Client: The target is the HicB family antitoxin of a toxin-antitoxin system from Pseudomonadaceae.

Target sequence: MSRRALASVASDQEVAVPYQVSLSPEVAEAVRTSIDHSKQSWPEWVDLAISRLMRESKEERENLLADPKPGSRSGKQTLSFRIYPSTLQQIRQLAKENRSNMHTVLSHAFFMHALSTDLSA

Starting nanobody, numbered sequentially: QVQLVESGGGLVQAGGSLRLSCAASGRISRILFMGWFRQAQGKEREFVATILFSSGSTYYTNSVKGRFTISRDDATNTVYLQMNSLKPEDTAIYYCAARVSPPSPGSTRVGVKFYWGQGTQVTVSS

Computed backbone of the complex, before any changes:
Amino acid sequence: MSRRALASVASDQEVAVPYQVSLSPEVAEAVRTSIDHSKQSWPEWVDLAISRLMRESKEERENLLADPKPGSRSGKQTLSFRIYPSTLQQIRQLAKENRSNMHTVLSHAFFMHALSTDLSA
Amino acid sequence: QVQLVESGGGLVQAGGSLRLSCAASGRISRILFMGWFRQAQGKEREFVATILFSSGSTYYTNSVKGRFTISRDDATNTVYLQMNSLKPEDTAIYYCAARVSPPSPGSTRVGVKFYWGQGTQVTVSS
Repeated sequence: MSRRALASVASDQEVAVPYQVSLSPEVAEAVRTSIDHSKQSWPEWVDLAISRLMRESKEERENLLADPKPGSRSGKQTLSFRIYPSTLQQIRQLAKENRSNMHTVLSHAFFMHALSTDLSA
Repeated sequence: QVQLVESGGGLVQAGGSLRLSCAASGRISRILFMGWFRQAQGKEREFVATILFSSGSTYYTNSVKGRFTISRDDATNTVYLQMNSLKPEDTAIYYCAARVSPPSPGSTRVGVKFYWGQGTQVTVSS
């Protein structure tokens, strides 16, 4: 039996599920622009954004995520997308481990990834 | 049609402080956020800090968090970067940048624009 074959099958079979989050207009604009330019699917884009955050050390993630990101007072934009369940579990765990919340994790991860891709473009 | 004027760069000893300023003028009503990026010799330009105009929320790259503070004066549309506890690795050209929204709802401009300042050199000596 091949571990490569099993890992490939498991990776190919994860089915993305609907998810939505309300973000500040600035973050939502940056995210929409980034995914449009990347030509990636939403589940792939979100997974890369979380992976970028995971490259930080545990201490650096904790310091970053201790900065809460409340929604915009002038209004929120709802961002609807599909996400892999494994990515969603990672986000929940990051929020719990860093005494944070889903919105704060998503705001940091999404904005940082979007800005990174804009500079590369 | 946004013009950015940077100031405040210079030479400073390690452990010192500098404050960078960036004044925005022109069609400023569509600015979504302003921030600072930097480019050290031989490296790619990297994000440093931003401030979102609608909420006032701030974002920092990890290497500067706790040492740098971005702030905004709404009355003058000027953004500041207070740089404390400077290190030699902070040496770079610092660029002010502004992100603007599209001119009309539903339209997509070719490339969402960043407007960039000319850059200001920050040099931190041992």

Consultant: All the structures and binding outcomes discussed here are computed predictions, not assay measurements.

Client: The first trial makes T58E and Y59W in the binder's CDR2. What happens?

Consultant: T58 makes a backbone hydrogen bond to target K69, while Y59 rests against target V27, K69, H108 and F111. The pair is predicted to destabilize the complex severely. No reliable binding pose emerges, and this trial cannot separate the two mutations. The starting design remains the template, the best design so far.

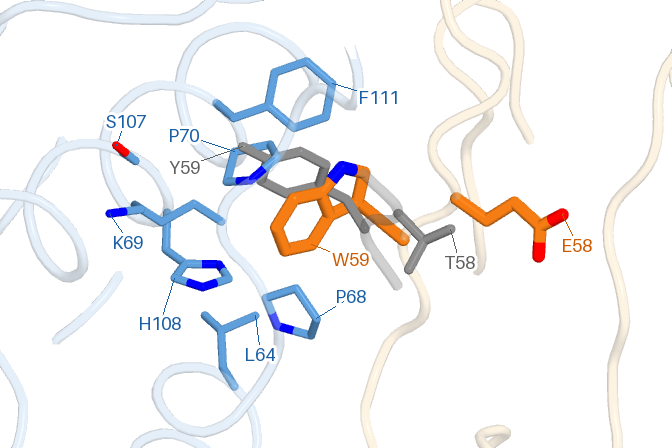
Binder T58E and Y59W near target K69, H108 and F111, with old side chains gray, new ones orange and target residues blue. Only one of the repeated predictions is pictured each time, with dashes for its possible hydrogen bonds; some don't hold up in repeat predictions, and the text doesn't count them.

Client: What about T58E alone, at that contact with target K69?

Consultant: It is predicted to be highly damaging, again without a dependable pose. Glutamate is enough to cause the loss, so Y59W remains unjudged. A backbone bond need not depend on the side chain, and the contacts leave this result unexplained.

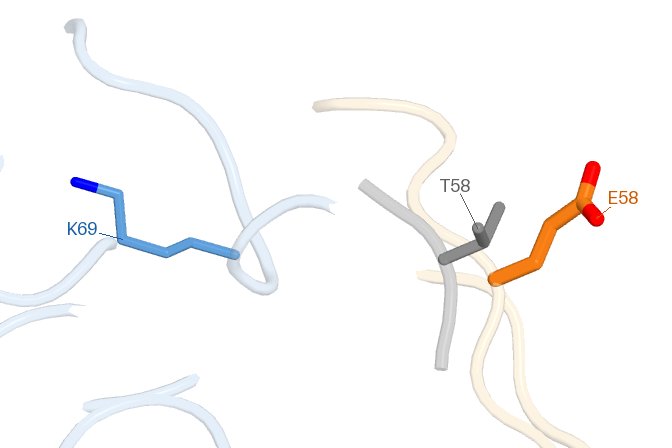
Binder T58E beside target K69.

Client: In CDR1, binder L32 lies against target E26 and E29. How does L32R fare?

Consultant: It is predicted to be tolerated, with no real gain, so the template keeps leucine. The arginine still touches E26 and forms a salt bridge with E29, but binder R99 loses its own bridge to E29. One charge pair may simply replace another.

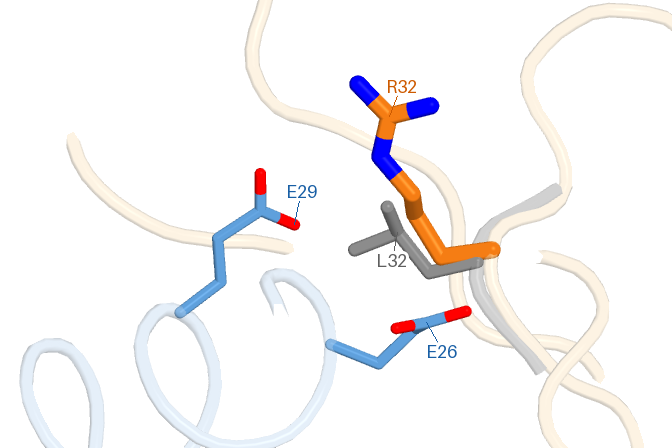
Binder L32R with target E26 and E29.

Client: And F53L together with V112I?

Consultant: The backbone of binder F53 hydrogen bonds to target E26, and V112, in CDR3, touches target T33. Predicted affinity falls sharply. With no trustworthy pose to inspect, neither the cause nor the responsible mutation is clear, although both keep their positions hydrophobic.

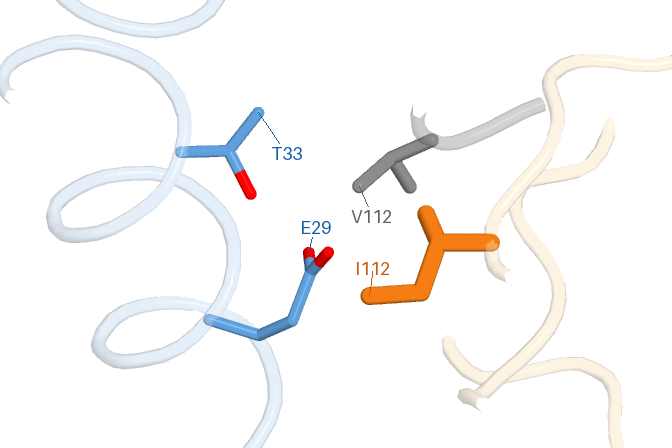
Binder V112I, overlaid on the template's pose, near target E29 and T33.

Client: What do Y59D and F114N do?

Consultant: Binder Y59 covers the target patch around H108 and F111, whereas F114 in CDR3 only grazes target L115 and D118. The variant underperforms badly in silico and cannot be placed with confidence. Trading two rings for small polar groups plausibly removes packing, but their shares are unknown.

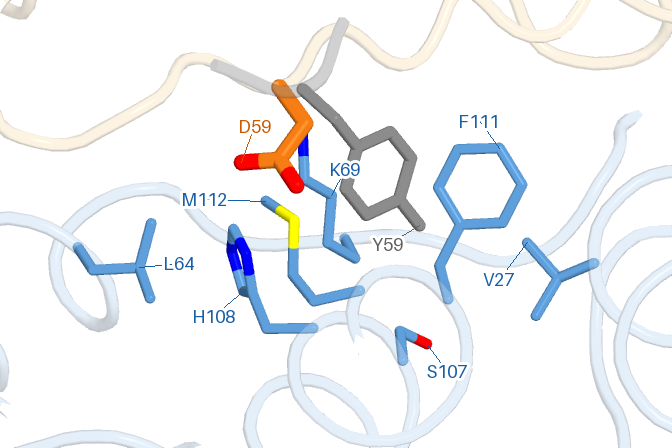
Binder Y59D, overlaid on the template's pose, near target V27, K69, H108 and F111.

Client: How about S55D with V110S?

Consultant: Binder S55 in CDR2 just brushes target E26, and V110 in CDR3 has no lasting contact. Together the mutations are predicted to boost binding, and both enter the template. D55 only skims target S24, and S110 finds no steady partner. Elsewhere, binder V112 gains contact with target E29, but binder R99 loses its salt bridge to target D118, and binder R109 approaches the like-charged target R32. These mixed changes do not readily explain the gain.

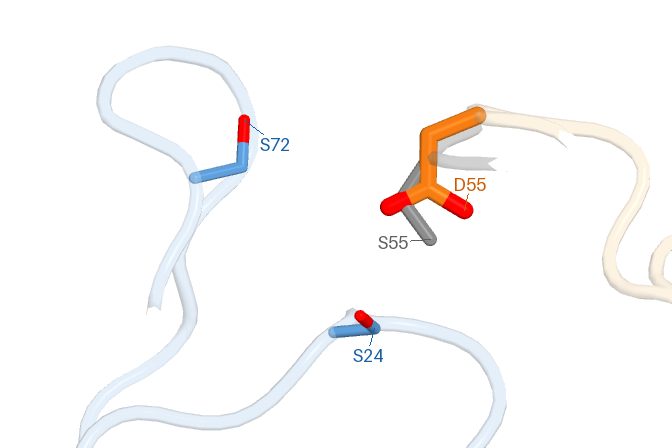
Binder S55D near target S24 and S72.

Client: In CDR3, R99 forms a salt bridge with target E29, which V112 also touches. What comes of R99F and V112S?

Consultant: Predicted affinity rises, and this becomes the template. F99 lies across target E29, A30 and T33, while S112 touches E29 and hydrogen bonds to it. The ring may cover this helix surface while serine gives the carboxylate a new polar partner, though neither mutation is tested alone.

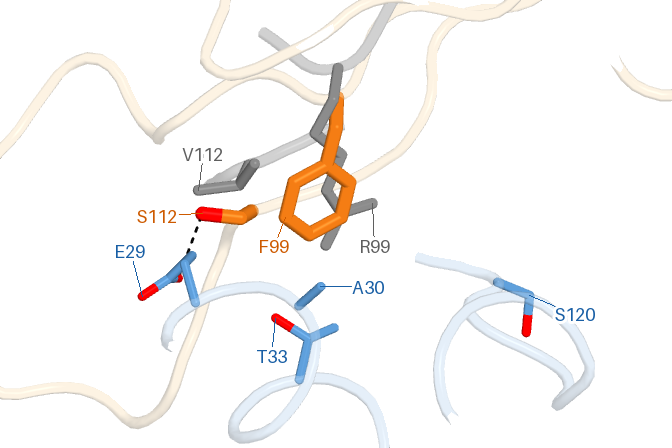
Binder R99F and V112S with target E29, A30 and T33.

Client: What is the effect of L52E plus K113R?

Consultant: Binder L52 in CDR2 sits against target E26 and F111, while K113 in CDR3 has no regular partner. The combination is predicted to diminish binding greatly. E52 hydrogen bonds to the backbone of target S72, but leaves F111 and puts a negative charge beside E26. Three CDR2 backbone hydrogen bonds also disappear. Since R113 makes no steady contact, repulsion and lost packing at position 52 are the likelier causes.

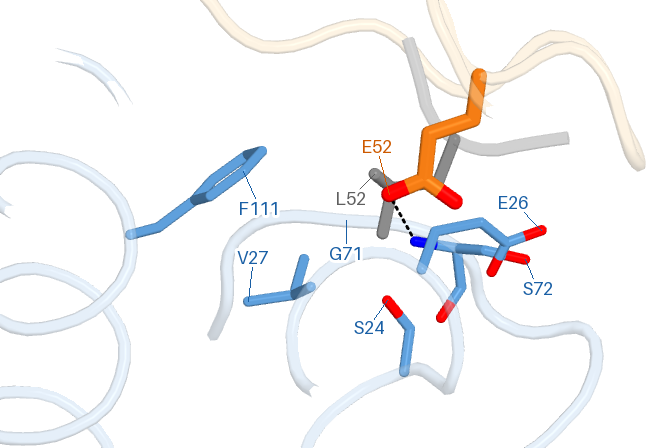
Binder L52E among target E26, G71, S72 and F111.

Client: And L52F, replacing that same leucine against target E26 and F111?

Consultant: This mutation is predicted to stabilize the complex and joins the template. F52 keeps both contacts and adds target V27, P70 and G71, while binder S54 gains hydrogen bonds to target S72 and S74. The larger ring seems to fill the space between the target's helices and its loop. The same three backbone bonds vanish as with L52E, so they appear replaceable.

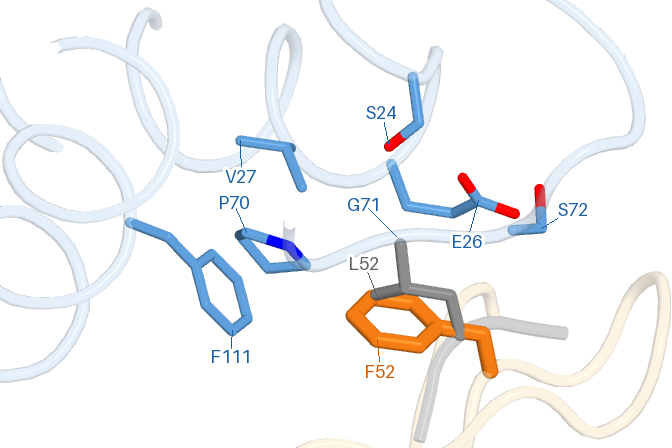
Binder L52F among target E26, V27, P70, G71 and F111.

Client: What if L32R is combined with F99H?

Consultant: Binder L32 contacts target E26 and E29, and F99 covers target E29, A30 and T33. The variant underperforms the template in silico. The arginine bridges to E29, and H99 hydrogen bonds to T33 while still touching E29 and A30, but binder S54 loses three hydrogen bonds. L32R is neutral on the starting design, which casts suspicion on the more polar histidine, although the background now differs.

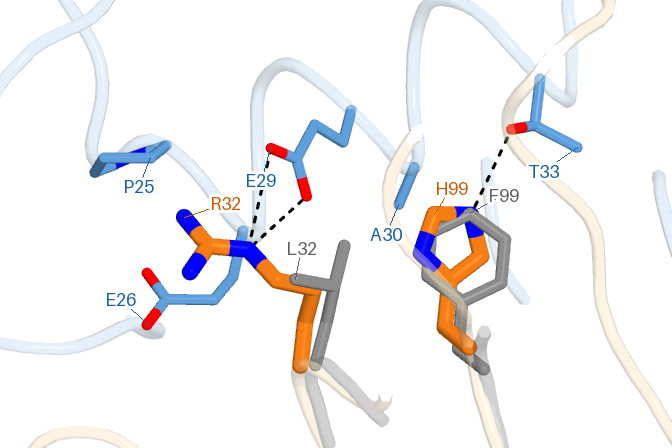
Binder L32R and F99H with target E26, E29, A30 and T33.

Client: Binder S112 hydrogen bonds to target E29. What does S112A do?

Consultant: Predicted affinity holds about level, and serine stays. Alanine still touches E29 without the hydrogen bond, suggesting that this bond adds little, perhaps because water can satisfy the glutamate instead.

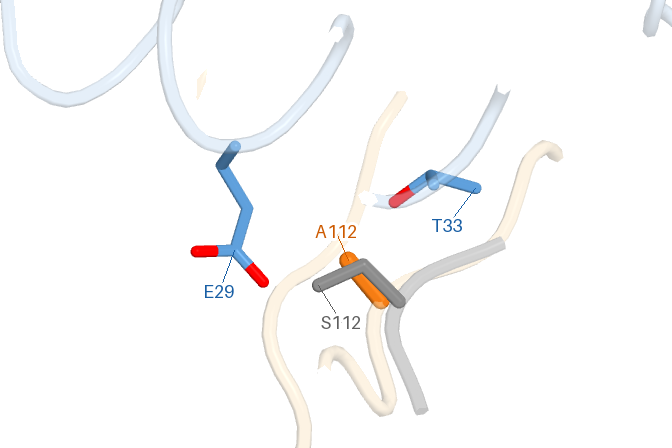
Binder S112A near target E29 and T33.

Client: And G111N alongside S112A?

Consultant: Binder G111 has no persistent contact, and S112 has its bond to target E29. The pair is predicted to be tolerated, leaving the template unchanged. A112 stays against E29, while N111 scarcely reaches target D36, probably too lightly to matter.

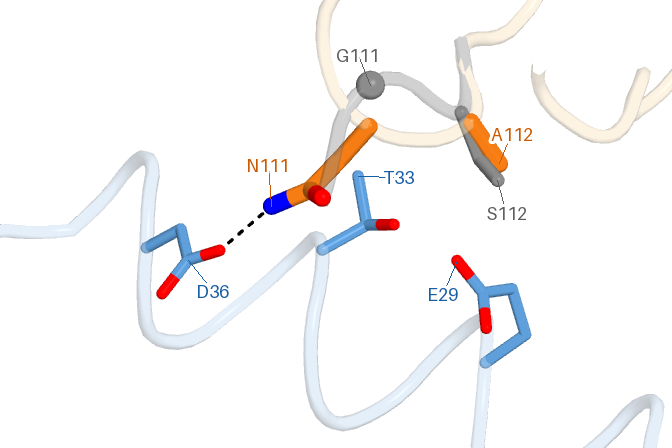
Binder G111N and S112A near target E29, T33 and D36.

Client: How do F52M and Y59F compare with the template?

Consultant: Binder F52 touches target E26, V27, P70, G71 and F111. Y59 now lies against target K69, P70, H108, F111 and M112, and hydrogen bonds to H108. The mutations are predicted to diminish binding. M52 misses V27 and P70, while F59 picks up target L64 but loses K69, M112 and the hydrogen bond. Either the slimmer methionine or the missing hydroxyl could contribute.

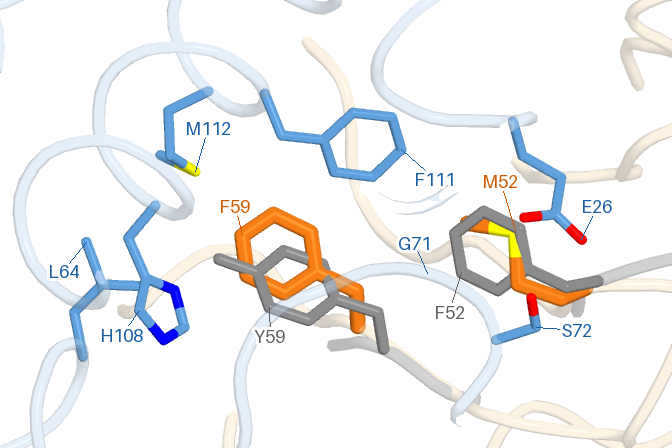
Binder F52M and Y59F with target E26, L64, G71, H108 and F111.

Client: What about F52K with Y59F, starting from those same contacts around target F111?

Consultant: Predicted affinity falls steeply. K52 hydrogen bonds to target S24 but retains only E26 of the ring's partners, and F59 keeps just target H108 and F111. Y59F is shared with the previous trial, so the deeper loss suggests that lysine suits this site less than methionine does.

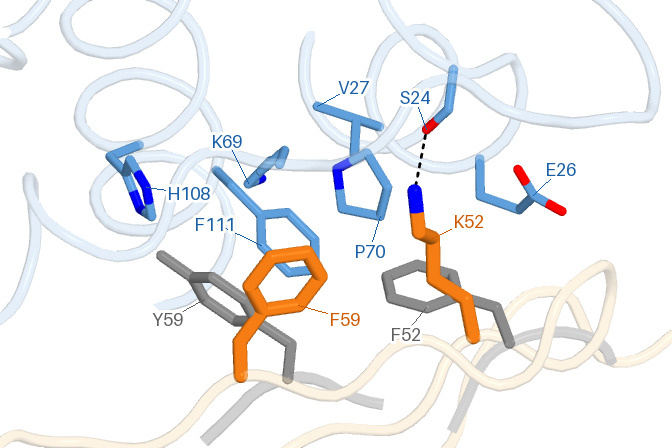
Binder F52K and Y59F with target S24, E26, H108 and F111.

Client: And F52K alone, where the ring spans target E26, V27, P70, G71 and F111?

Consultant: It is predicted to be severely damaging even with binder Y59 intact. Lysine hydrogen bonds to the backbone of G71, but the ring's packing is gone. Despite the acidic E26 nearby, this site apparently prefers nonpolar bulk to either charge.

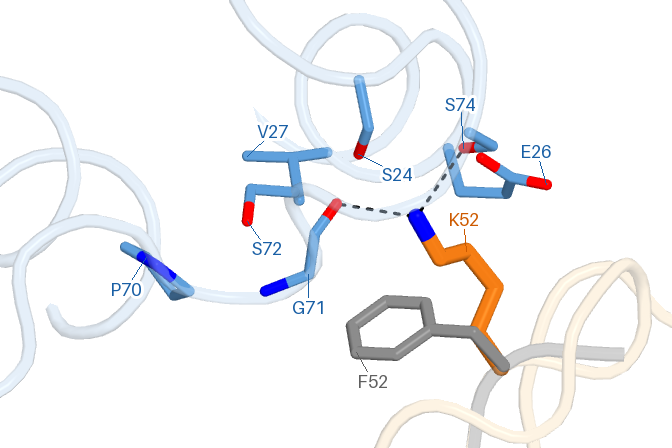
Binder F52K among target E26, V27, P70 and G71.

Client: Binder T50 in CDR2 makes only glancing contact with target F111. How does T50V do?

Consultant: It performs on a par with the template in silico and is not carried forward. Valine settles against F111, but binder F33 loses contact with target E26, and binder S54 its bond to target S74. The gain and losses may cancel.

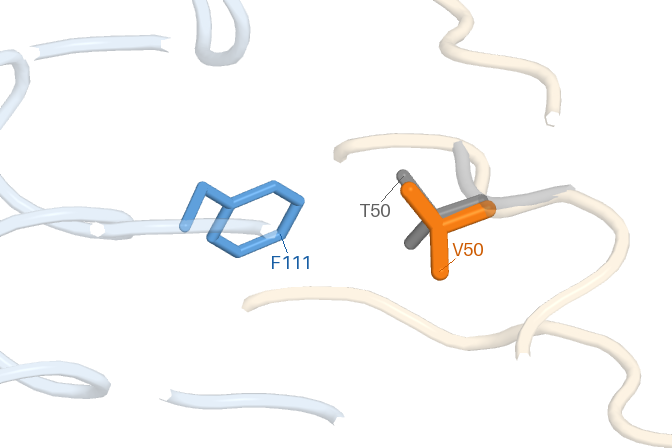
Binder T50V beside target F111.

Client: What happens with Y59I?

Consultant: The binder's tyrosine reaches target K69, P70, F111 and M112 and bonds to H108. Its replacement is predicted to destabilize the complex greatly. Isoleucine holds on to P70 alone. Hydrophobicity seems insufficient here, probably because a short, branched side chain cannot span loop and helix as the ring does.

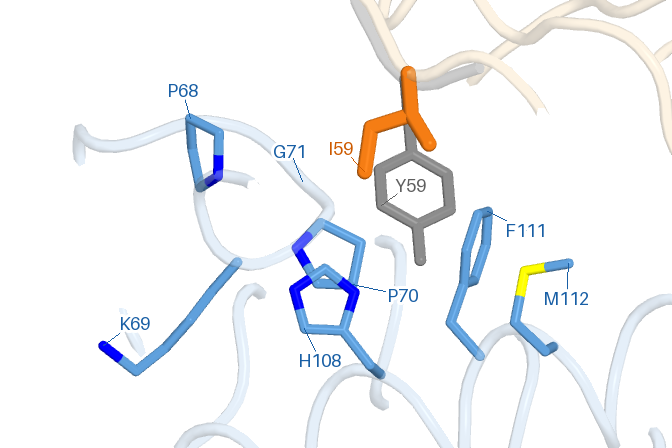
Binder Y59I near target K69, P70, H108, F111 and M112.

Client: And Y59F paired with R109Y?

Consultant: Binder Y59 has that broad packing and its bond to target H108, while R109 in CDR3 hardly touches target D36. The pair is predicted to be damaging. F59 contacts target L64, P70, H108 and F111 without the hydrogen bond, and Y109 has no stable partner. The missing hydroxyl is a plausible cause, though Y59F is never tested alone.

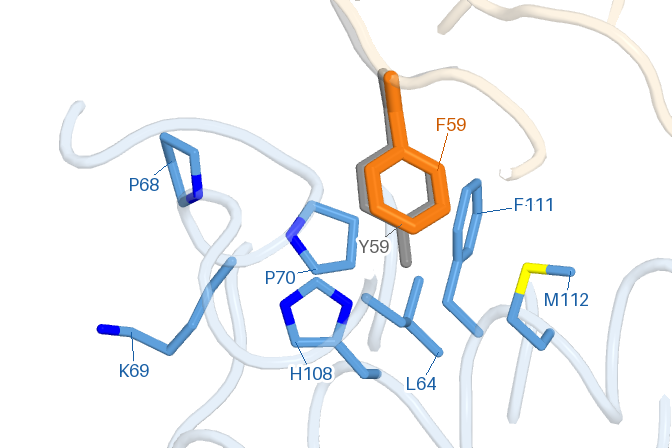
Binder Y59F near target L64, P70, H108 and F111.

Client: Which design comes out best overall?

Consultant: The template carrying L52F, S55D, R99F, V110S and V112S. It far outperforms the starting design in silico, and its interface is modelled with confidence.

Its sequence is: QVQLVESGGGLVQAGGSLRLSCAASGRISRILFMGWFRQAQGKEREFVATIFFSDGSTYYTNSVKGRFTISRDDATNTVYLQMNSLKPEDTAIYYCAAFVSPPSPGSTRSGSKFYWGQGTQVTVSS

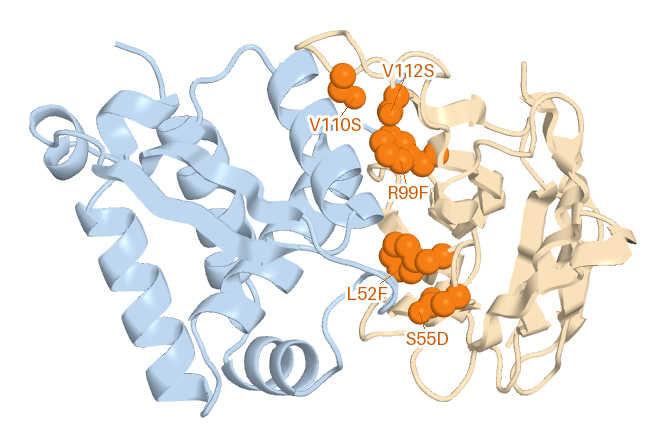
The whole final complex, with the target pale blue, the binder pale orange and side chains that differ from the start as orange spheres.

Client: So what does this target want from a binder?

Consultant: The predictions favor aromatic rings around target F111. Phenylalanine at binder position 52 has the clearest support, and tyrosine at 59 adds broad packing and a hydrogen bond to target H108. Along the target helix bearing E29 and T33, they favor binder F99 paired with a small residue at 112, either serine or alanine.

In the final model, binder S54, D55 and S110 supply hydrogen bonds, though the latter two are supported only as a pair. Binder F33, F37, F47, F114 and W116 cover the target's hydrophobic residues from F111 to L119, but their individual importance is untested.

The predictions argue against either charge at binder position 52, glutamate at 58 and loss of the ring at 59, and more tentatively against histidine at 99. Overall, they favor preserving broad aromatic packing over trading it for a single polar bond.